Interviewer: The target is an AMP-activated protein kinase glycogen-binding domain-containing protein from unclassified Spirochaetota: MNRRIKGMRQFGMALLLGLVFSLTGCDDSEVMDRVLPYKILGSLGGSEIMVKFNFDEPTAREVWLIGDFNNWAVGLSNPFYPDAPLSQGAKVAMRMDPTTGFWTVTIPLVAGRYMYQYAIDQGIIVQGDPNNADKHELVDGTFKSVVYVIEK

The starting design, our first parent sequence, is an 85-residue minibinder: DEEDSEEEYEKLYRKLKSLLEELEERLEEAGGKDEDLKDFIEMAIIYAQRYRNGLLSTSDIKEAIENAELFLDGELEFDFSAADQ

Predicted starting complex, target first:
């Protein structure tokens, strides 16, 4: 079995093992690397690309991802994705990841440029992503964040 | 004809779910510490959900099944960045 699409597994594992031996006296269970505002995961099929969003807001009770891709949906009567397609204004609920302490969600997007924000506690607070330097500033001093979705 | 289509629908769904079980077993064997595997599993779960909800075509789930099989065989790595192209 000699086919490999792209691989740095052997090289990365060797480096990791070296670092682990140097630091193993202290490491027990740090599973997560640094969390980026979003990560392009790729596609398992079709033209849509899976994009993972991460949001650090530990005091929120509920976080929804809103943006160009779901018509900025926050309405109480709007269905939740995946019960309806994003293009029909489905709300995107995020979940708290207990291993990172961050809110996260992964959604399918075609390649393109999208603006987005987080709606906290059913939209009482709406804000951009403070960890994403790509932003579109608004006249009121707030901003929308920008995600660039690229094909692999 | 239509019964064959319904059988194929259920077969494809169950096949992806079976591959997910294998992927989850591998994550457990890695002690939950393989971030690429975690991300791949999340993608496969989403594909299964979309297929069940009528949001994913039959050709797309077939492609996802093939990619999951390649990933399990060690022939697909999920570190694709635009910079590698």
């Amino acid at each position: 079995m000699n086919r490999r699409i792209k691989g740095m597994r052997q090289f990365g594992m060797a480096l990791l093992l070296g670092l682990v031996f140097s630091l193993t006296g202290c490491d027990d269970s740090e599973v997560m690397d640094r969390v980026l505002p979003y990560k392009i995961l790729g596609s398992l099929g079709g033209s849509e690309i899976m994009v993972k969003f991460n949001f650090d807001e530990p005091t929120a009770r509920e976080v929804w991802l809103i943006g160009d891709f779901n018509n900025w949906a926050v309405g109480l009567s709007n269905p939740f994705y995946p019960d309806a397609p994003l293009s029909q204004g489905a709300k995107v609920a995020m979940r708290m990841d207990p291993t990172t302490g961050f809110w996260t969600v992964t959604i399918p997007l075609v390649a393109g440029r999208y603006m987005y924000q987080y709606a906290i506690d059913q939209g009482i607070i709406v804000q951009g992503d403070p960890n994403n330097a790509d932003k579109h500033e608004l006249v009121d001093g707030t901003f929308k964040s920008v995600v660039y979705v690229i094909e692999k | 004809d239509e019964e064959d289509s319904e059988e194929e629908y259920e077969k494809l769904y169950r096949k992806l779910k079976s591959l997910l079980e294998e992927l989850e077993e591998r994550l457990e064997e890695a002690g939950g510490k393989d971030e690429d595997l975690k991300d791949f599993i999340e993608m496969a779960i989403i594909y299964a959900q979309r297929y069940r909800n009528g949001l994913l075509s039959t050709s797309d789930i077939k492609e996802a099944i093939e990619n999951a099989e390649l990933f399990l065989d060690g022939e697909l790595e999920f570190d694709f960045s635009a910079a590698d192209q």

Where do they meet?

Designer: The binder's second helix crosses target strands bearing Leu41, Met50 and Thr106, flanked by charged residues. Its third helix meets the target's loop from Leu44 to Gly46. Every structure and binding effect here is computed rather than measured.

Interviewer: Do E35D, E42Q, A44K and F80H undermine what the parent sequence does well?

Designer: Yes, predicted binding falls sharply. Binder Glu42 forms a salt bridge with target Arg95, which neutral glutamine cannot do. That may contribute, but the mutant has no reliable placement to inspect.

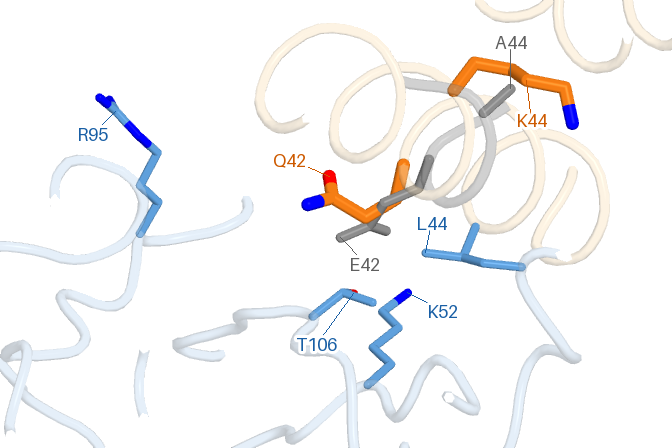
E42Q and A44K, old side chains gray and new orange, with target Leu44, Arg95 and Thr106 in blue. Only one of the repeated predictions is pictured each time, with dashes for its possible hydrogen bonds; the text counts only contacts that most of the models share.

Interviewer: True or false: D39L, F40A, N53Y and L70Y would favor binding.

Designer: False; they are predicted to disfavor it strongly, leaving no dependable pose. Binder Asp39 pairs with target Lys39 and Lys52, and binder Phe40 rests on target Leu44. Removing both charge and ring is plausibly costly.

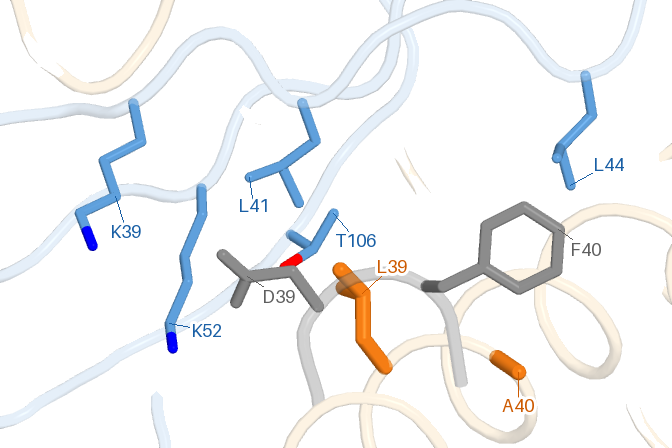
D39L and F40A with target Lys39, Leu41, Leu44 and Lys52.

Interviewer: Is the binder worse after E63A, L70F, F78M and D79E?

Designer: Yes, much worse in the prediction. Alanine loses binder Glu63's hydrogen bond to the target's Gly46 backbone, and binder position 78 leaves target Gly42 and Leu44. The shifted pose adds a salt bridge elsewhere, apparently insufficient compensation.

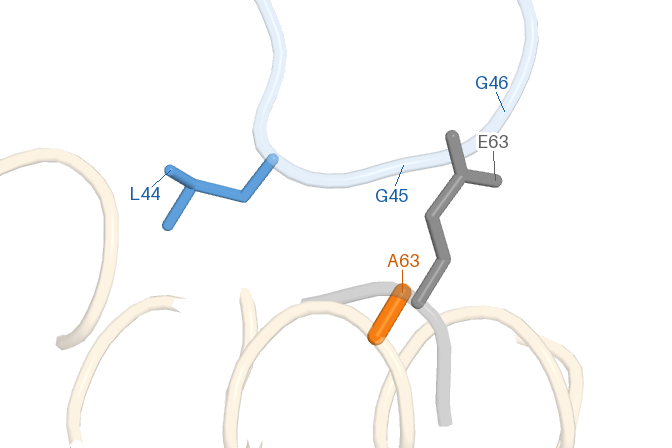
E63A with target Leu44, Gly45 and Gly46.

Interviewer: Is the mutant with G32A, L55Q, L70S and E75Y a downgrade?

Designer: No, a predicted lateral move, so the parent sequence stays. Binder Leu55 lies against target Pro85, whereas glutamine only brushes that loop. The other positions make no lasting contact before or after.

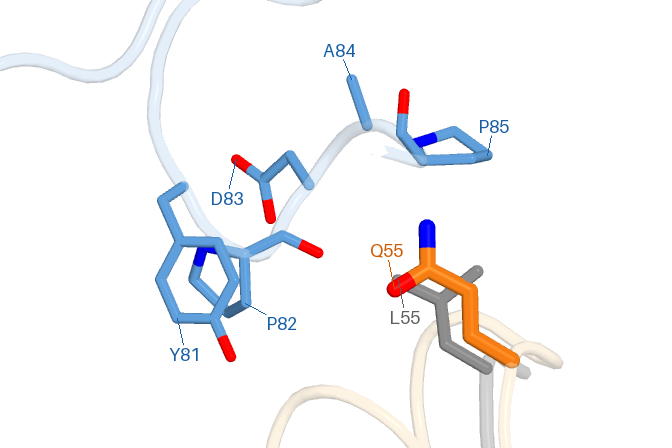
L55Q with the target loop from Tyr81 to Pro85.

Interviewer: Do A44S, I46V and L70P undermine binding?

Designer: Yes, severely, as modelled. Binder Val46 touches target Met50 and Pro108 as well as Thr106, but binder Glu42 loses its hold on that threonine. Proline may also distort the third helix.

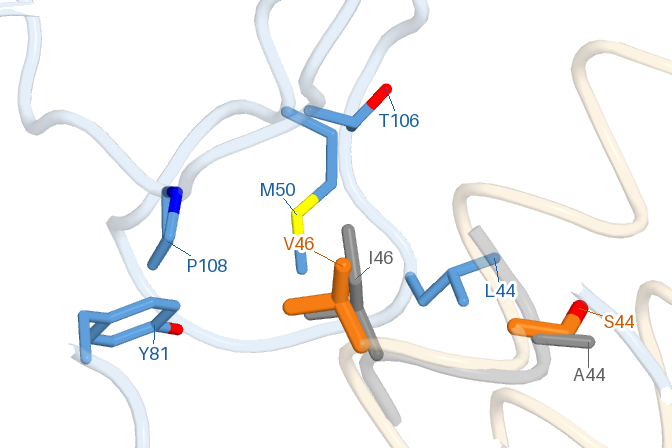
I46V and A44S with target Leu44, Met50, Thr106 and Pro108.

Interviewer: True or false: R50M, N53S and T58S would favor binding.

Designer: False; expected binding is far weaker, with no trustworthy pose. Binder Arg50 pairs with target Glu48 and leans on Pro108. Methionine cannot supply that charge, a possible cause.

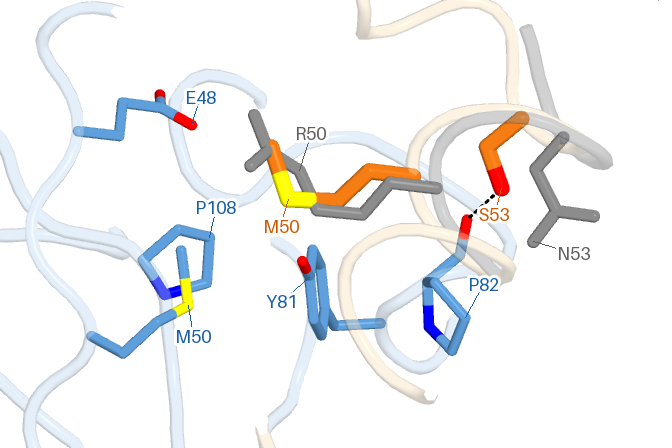
R50M and N53S with target Glu48, Pro82 and Pro108.

Interviewer: Is the binder worse after F40Y, E77Q, F78Y and S81A?

Designer: Yes, it is predicted to bind far worse. Binder Tyr40 still meets target Leu44, while binder Tyr78 disengages as the pose moves. These contacts don't clearly explain so large a drop.

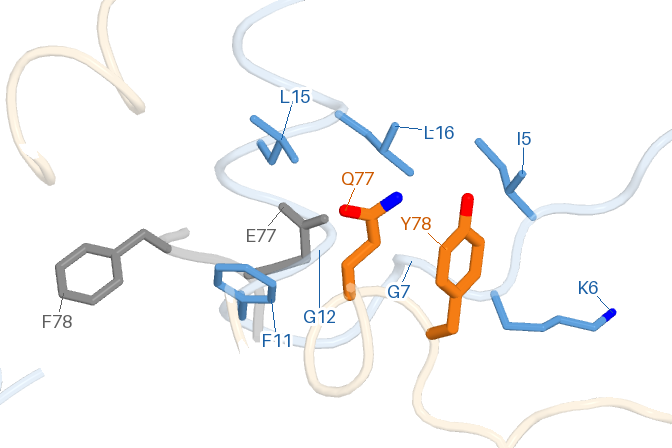
F78Y and E77Q with target Gly7, Phe11 and Leu15.

Interviewer: Should we consider E35L, Y47F and D84Y a downgrade?

Designer: Yes, a large predicted one. Binder Phe47 preserves the ring's packing but loses tyrosine's hydrogen bonds to target Ser43 and the Leu44 and Gly45 backbone. The hydroxyl may matter, though it isn't changed alone.

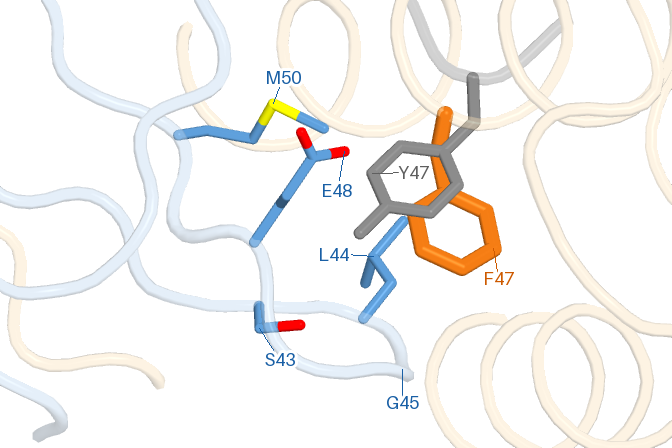
Y47F with target Ser43, Leu44, Gly45 and Met50.

Interviewer: Do G32Y, L70Y and A82E undermine the parent sequence?

Designer: Yes, computed binding drops steeply. None of the replaced residues holds the target steadily. Binder Asp60 slips off target Gly45 and Gly46, but the cause remains unclear.

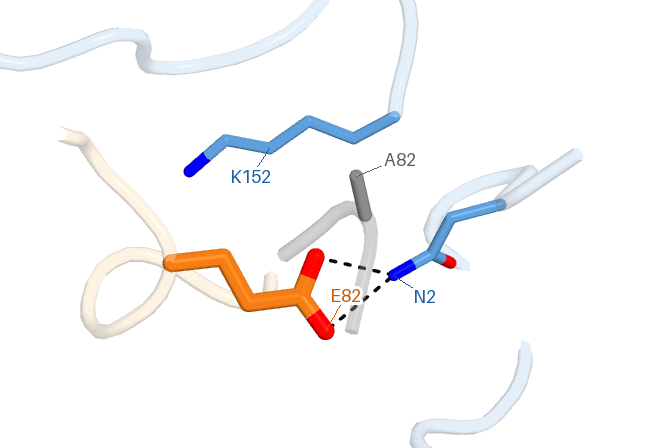
A82E with target Asn2 and Lys152.

Interviewer: True or false: E63R, L70I, L76V and E77K would favor binding.

Designer: False; the prediction is much poorer. Binder Arg63 stays against target Gly45 but lacks glutamate's bond to the Gly46 backbone, perhaps because its side chain donates hydrogen bonds rather than accepting them. The other positions remain off the interface.

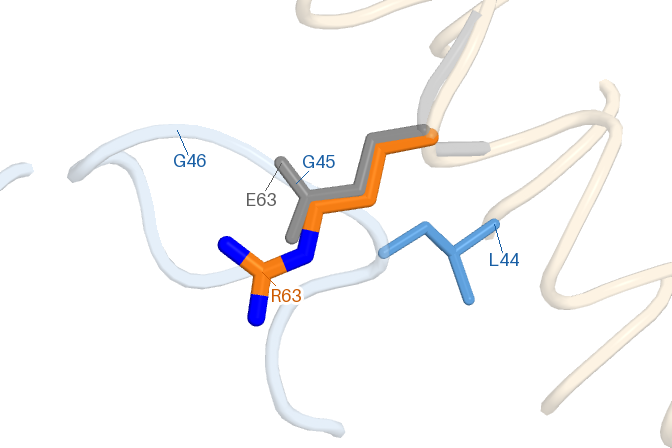
E63R with target Leu44, Gly45 and Gly46.

Interviewer: Is the binder worse after M43F, I46K and E63F?

Designer: Yes, far worse by prediction, with no convincing placement. Binder Met43 fits among target Leu41, Ser43, Leu44 and Met50, where a rigid ring may not. The other changes put charge at a packing position and remove a hydrogen-bonding side chain.

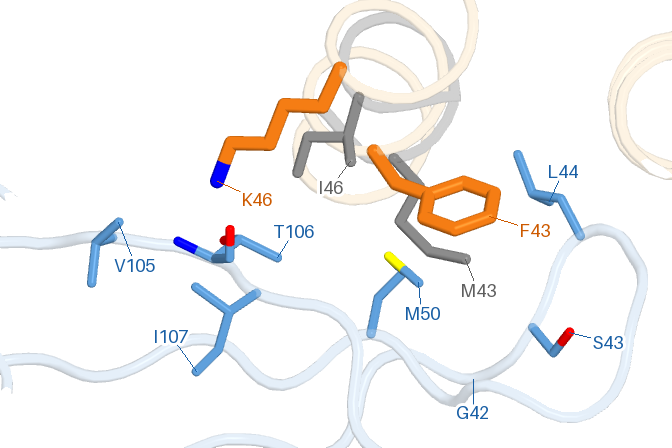
M43F and I46K with target Leu44, Met50 and Thr106.

Interviewer: Would I46T, Y47H and F80Y be a downgrade?

Designer: Yes, a major one, as computed. Binder His47 keeps a hydrogen bond to target Gly45 but loses those to Ser43 and Leu44. Binder position 46 moves from target Thr106 to Met50. The smaller side chains may fill this surface poorly.

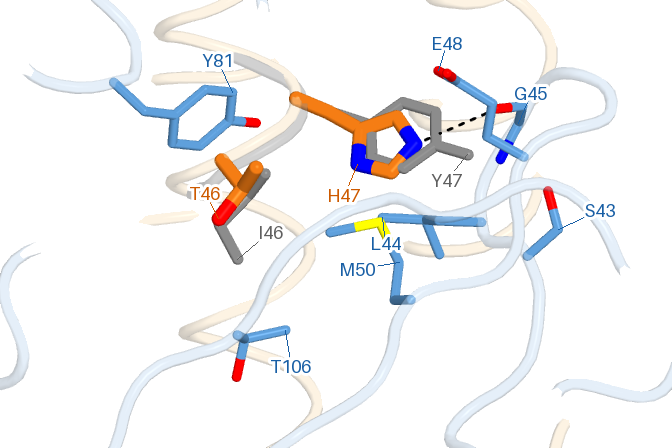
Y47H and I46T with target Leu44, Gly45, Met50 and Thr106.

Interviewer: Do N53S, L55Q and F78L undermine what already works?

Designer: No, they build on it: predicted binding improves, and this becomes the parent sequence. Binder Gln55 takes over Asn53's hydrogen bond to the target's Pro82 backbone while resting on Pro85. Binder Leu78 has no steady contact, so phenylalanine's packing there appears dispensable. L55Q and N53S each appeared earlier without a gain, suggesting that context matters; perhaps the shorter serine leaves glutamine room.

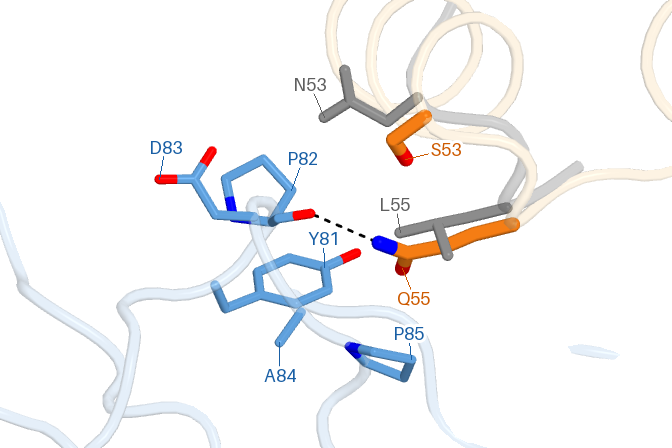
L55Q and N53S with target Pro82 and Pro85.

Interviewer: True or false: on this parent sequence, Q49R, Q55K and D84N would favor binding.

Designer: False; they are expected to weaken it. Binder Arg49 loses glutamine's contact with target Pro82. Binder Lys55 keeps the backbone bond but leaves target Pro85, and binder position 84 leaves target Leu36 and Lys39. Reduced packing on the prolines may contribute.

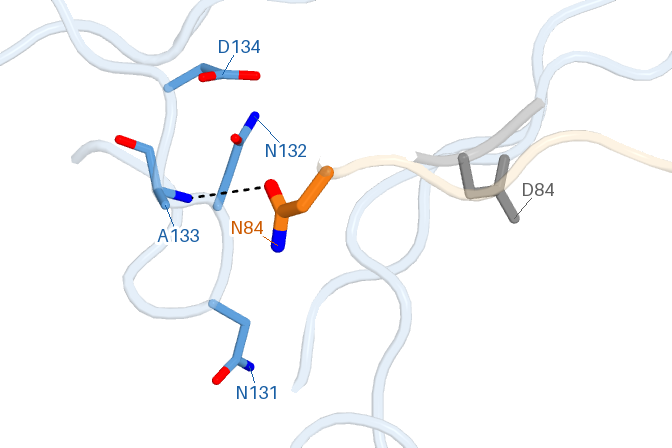
D84N with target Asn131 through Asp134.

Interviewer: Is the binder worse after M43F, Y47L, A64V and F80E?

Designer: Yes, modelled binding is far worse and the pose uncertain. Binder Met43, Tyr47 and Ala64 all touch target Leu44, and binder Phe80 covers target Leu41. Reshaping that cluster and adding charge probably spoils the hydrophobic fit.

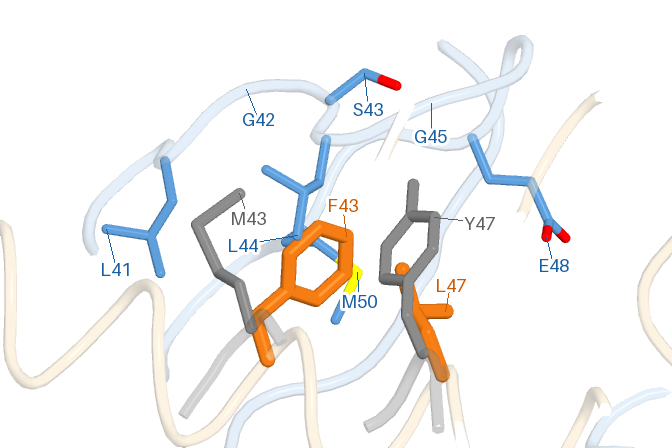
M43F and Y47L with target Leu41, Leu44, Gly45 and Met50.

Interviewer: Do E42R, D60I, A83E and D84G amount to a downgrade?

Designer: Yes, a steep predicted one. Binder Arg42 puts positive charge beside target Arg95, likely turning attraction into repulsion. In the shifted pose, binder Asp39 abandons target Lys39 and pairs with Arg95.

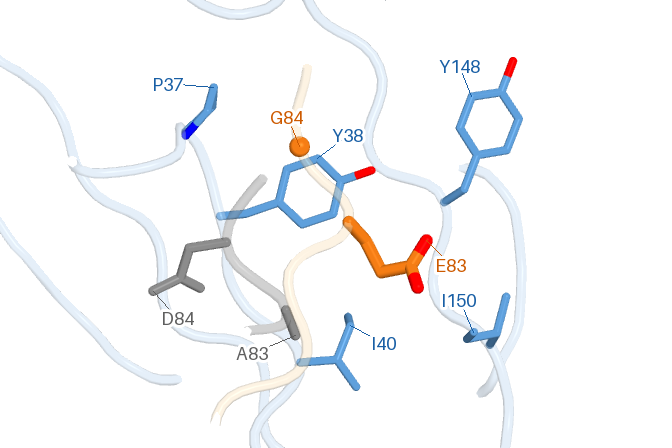
A83E and D84G with target Pro37, Tyr38 and Ile40.

Interviewer: Do Q49K, A68V, A83S and D84S undermine the parent sequence?

Designer: No, they improve predicted binding and are kept. Binder Val68 reaches target Leu44, where alanine made no steady contact, and binder Lys49 maintains contact with target Pro82. Neither serine holds the target, so Asp84's contacts from the binder's tail are gone. Extra hydrophobic packing is a plausible explanation, though no mutant isolates it.

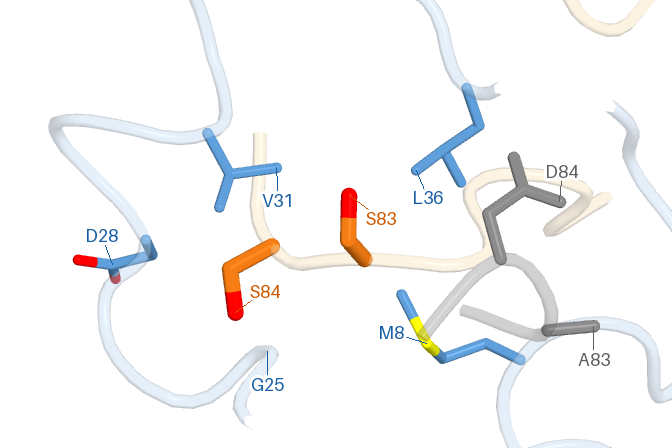
D84S and A83S with target Asp28, Val31 and Leu36.

Interviewer: Which design is best overall?

Designer: The one carrying Q49K, N53S, L55Q, A68V, F78L, A83S and D84S, predicted to bind far better than the start, with a confidently modelled interface: DEEDSEEEYEKLYRKLKSLLEELEERLEEAGGKDEDLKDFIEMAIIYAKRYRSGQLSTSDIKEAIENVELFLDGELELDFSASSQ

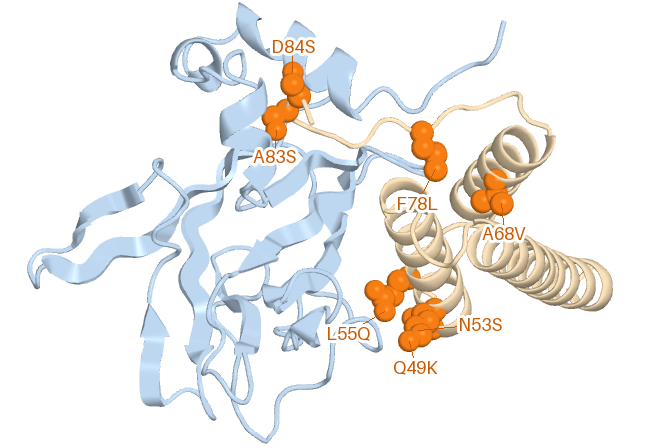
The final complex, target pale blue and binder pale orange, with side chains that differ from the start as orange spheres.

Interviewer: What does this target want from a binder?

Designer: The changes come in groups, so individual preferences are inferences. The predictions favor hydrophobic cover for target Leu44 from binder Phe40, Met43, Tyr47, Ala64 and Val68, with binder Ile46 on target Met50 and Thr106, and binder Phe80 on target Leu41.

They also favor hydrogen bonds to the target's backbone: binder Tyr47, Glu63, Ala64 and Asn67 engage the target's Leu44 to Gly46 loop, and binder Gln55 reaches target Pro82. Around these, charges should complement: binder Asp39 faces target Lys39 and Lys52, binder Glu42 faces target Arg95, and binder Arg50 faces target Glu48.

On the binder, the predictions argue against neutralizing or reversing those charges, placing a ring at position 43, making position 46 polar, or replacing Tyr47 or Glu63.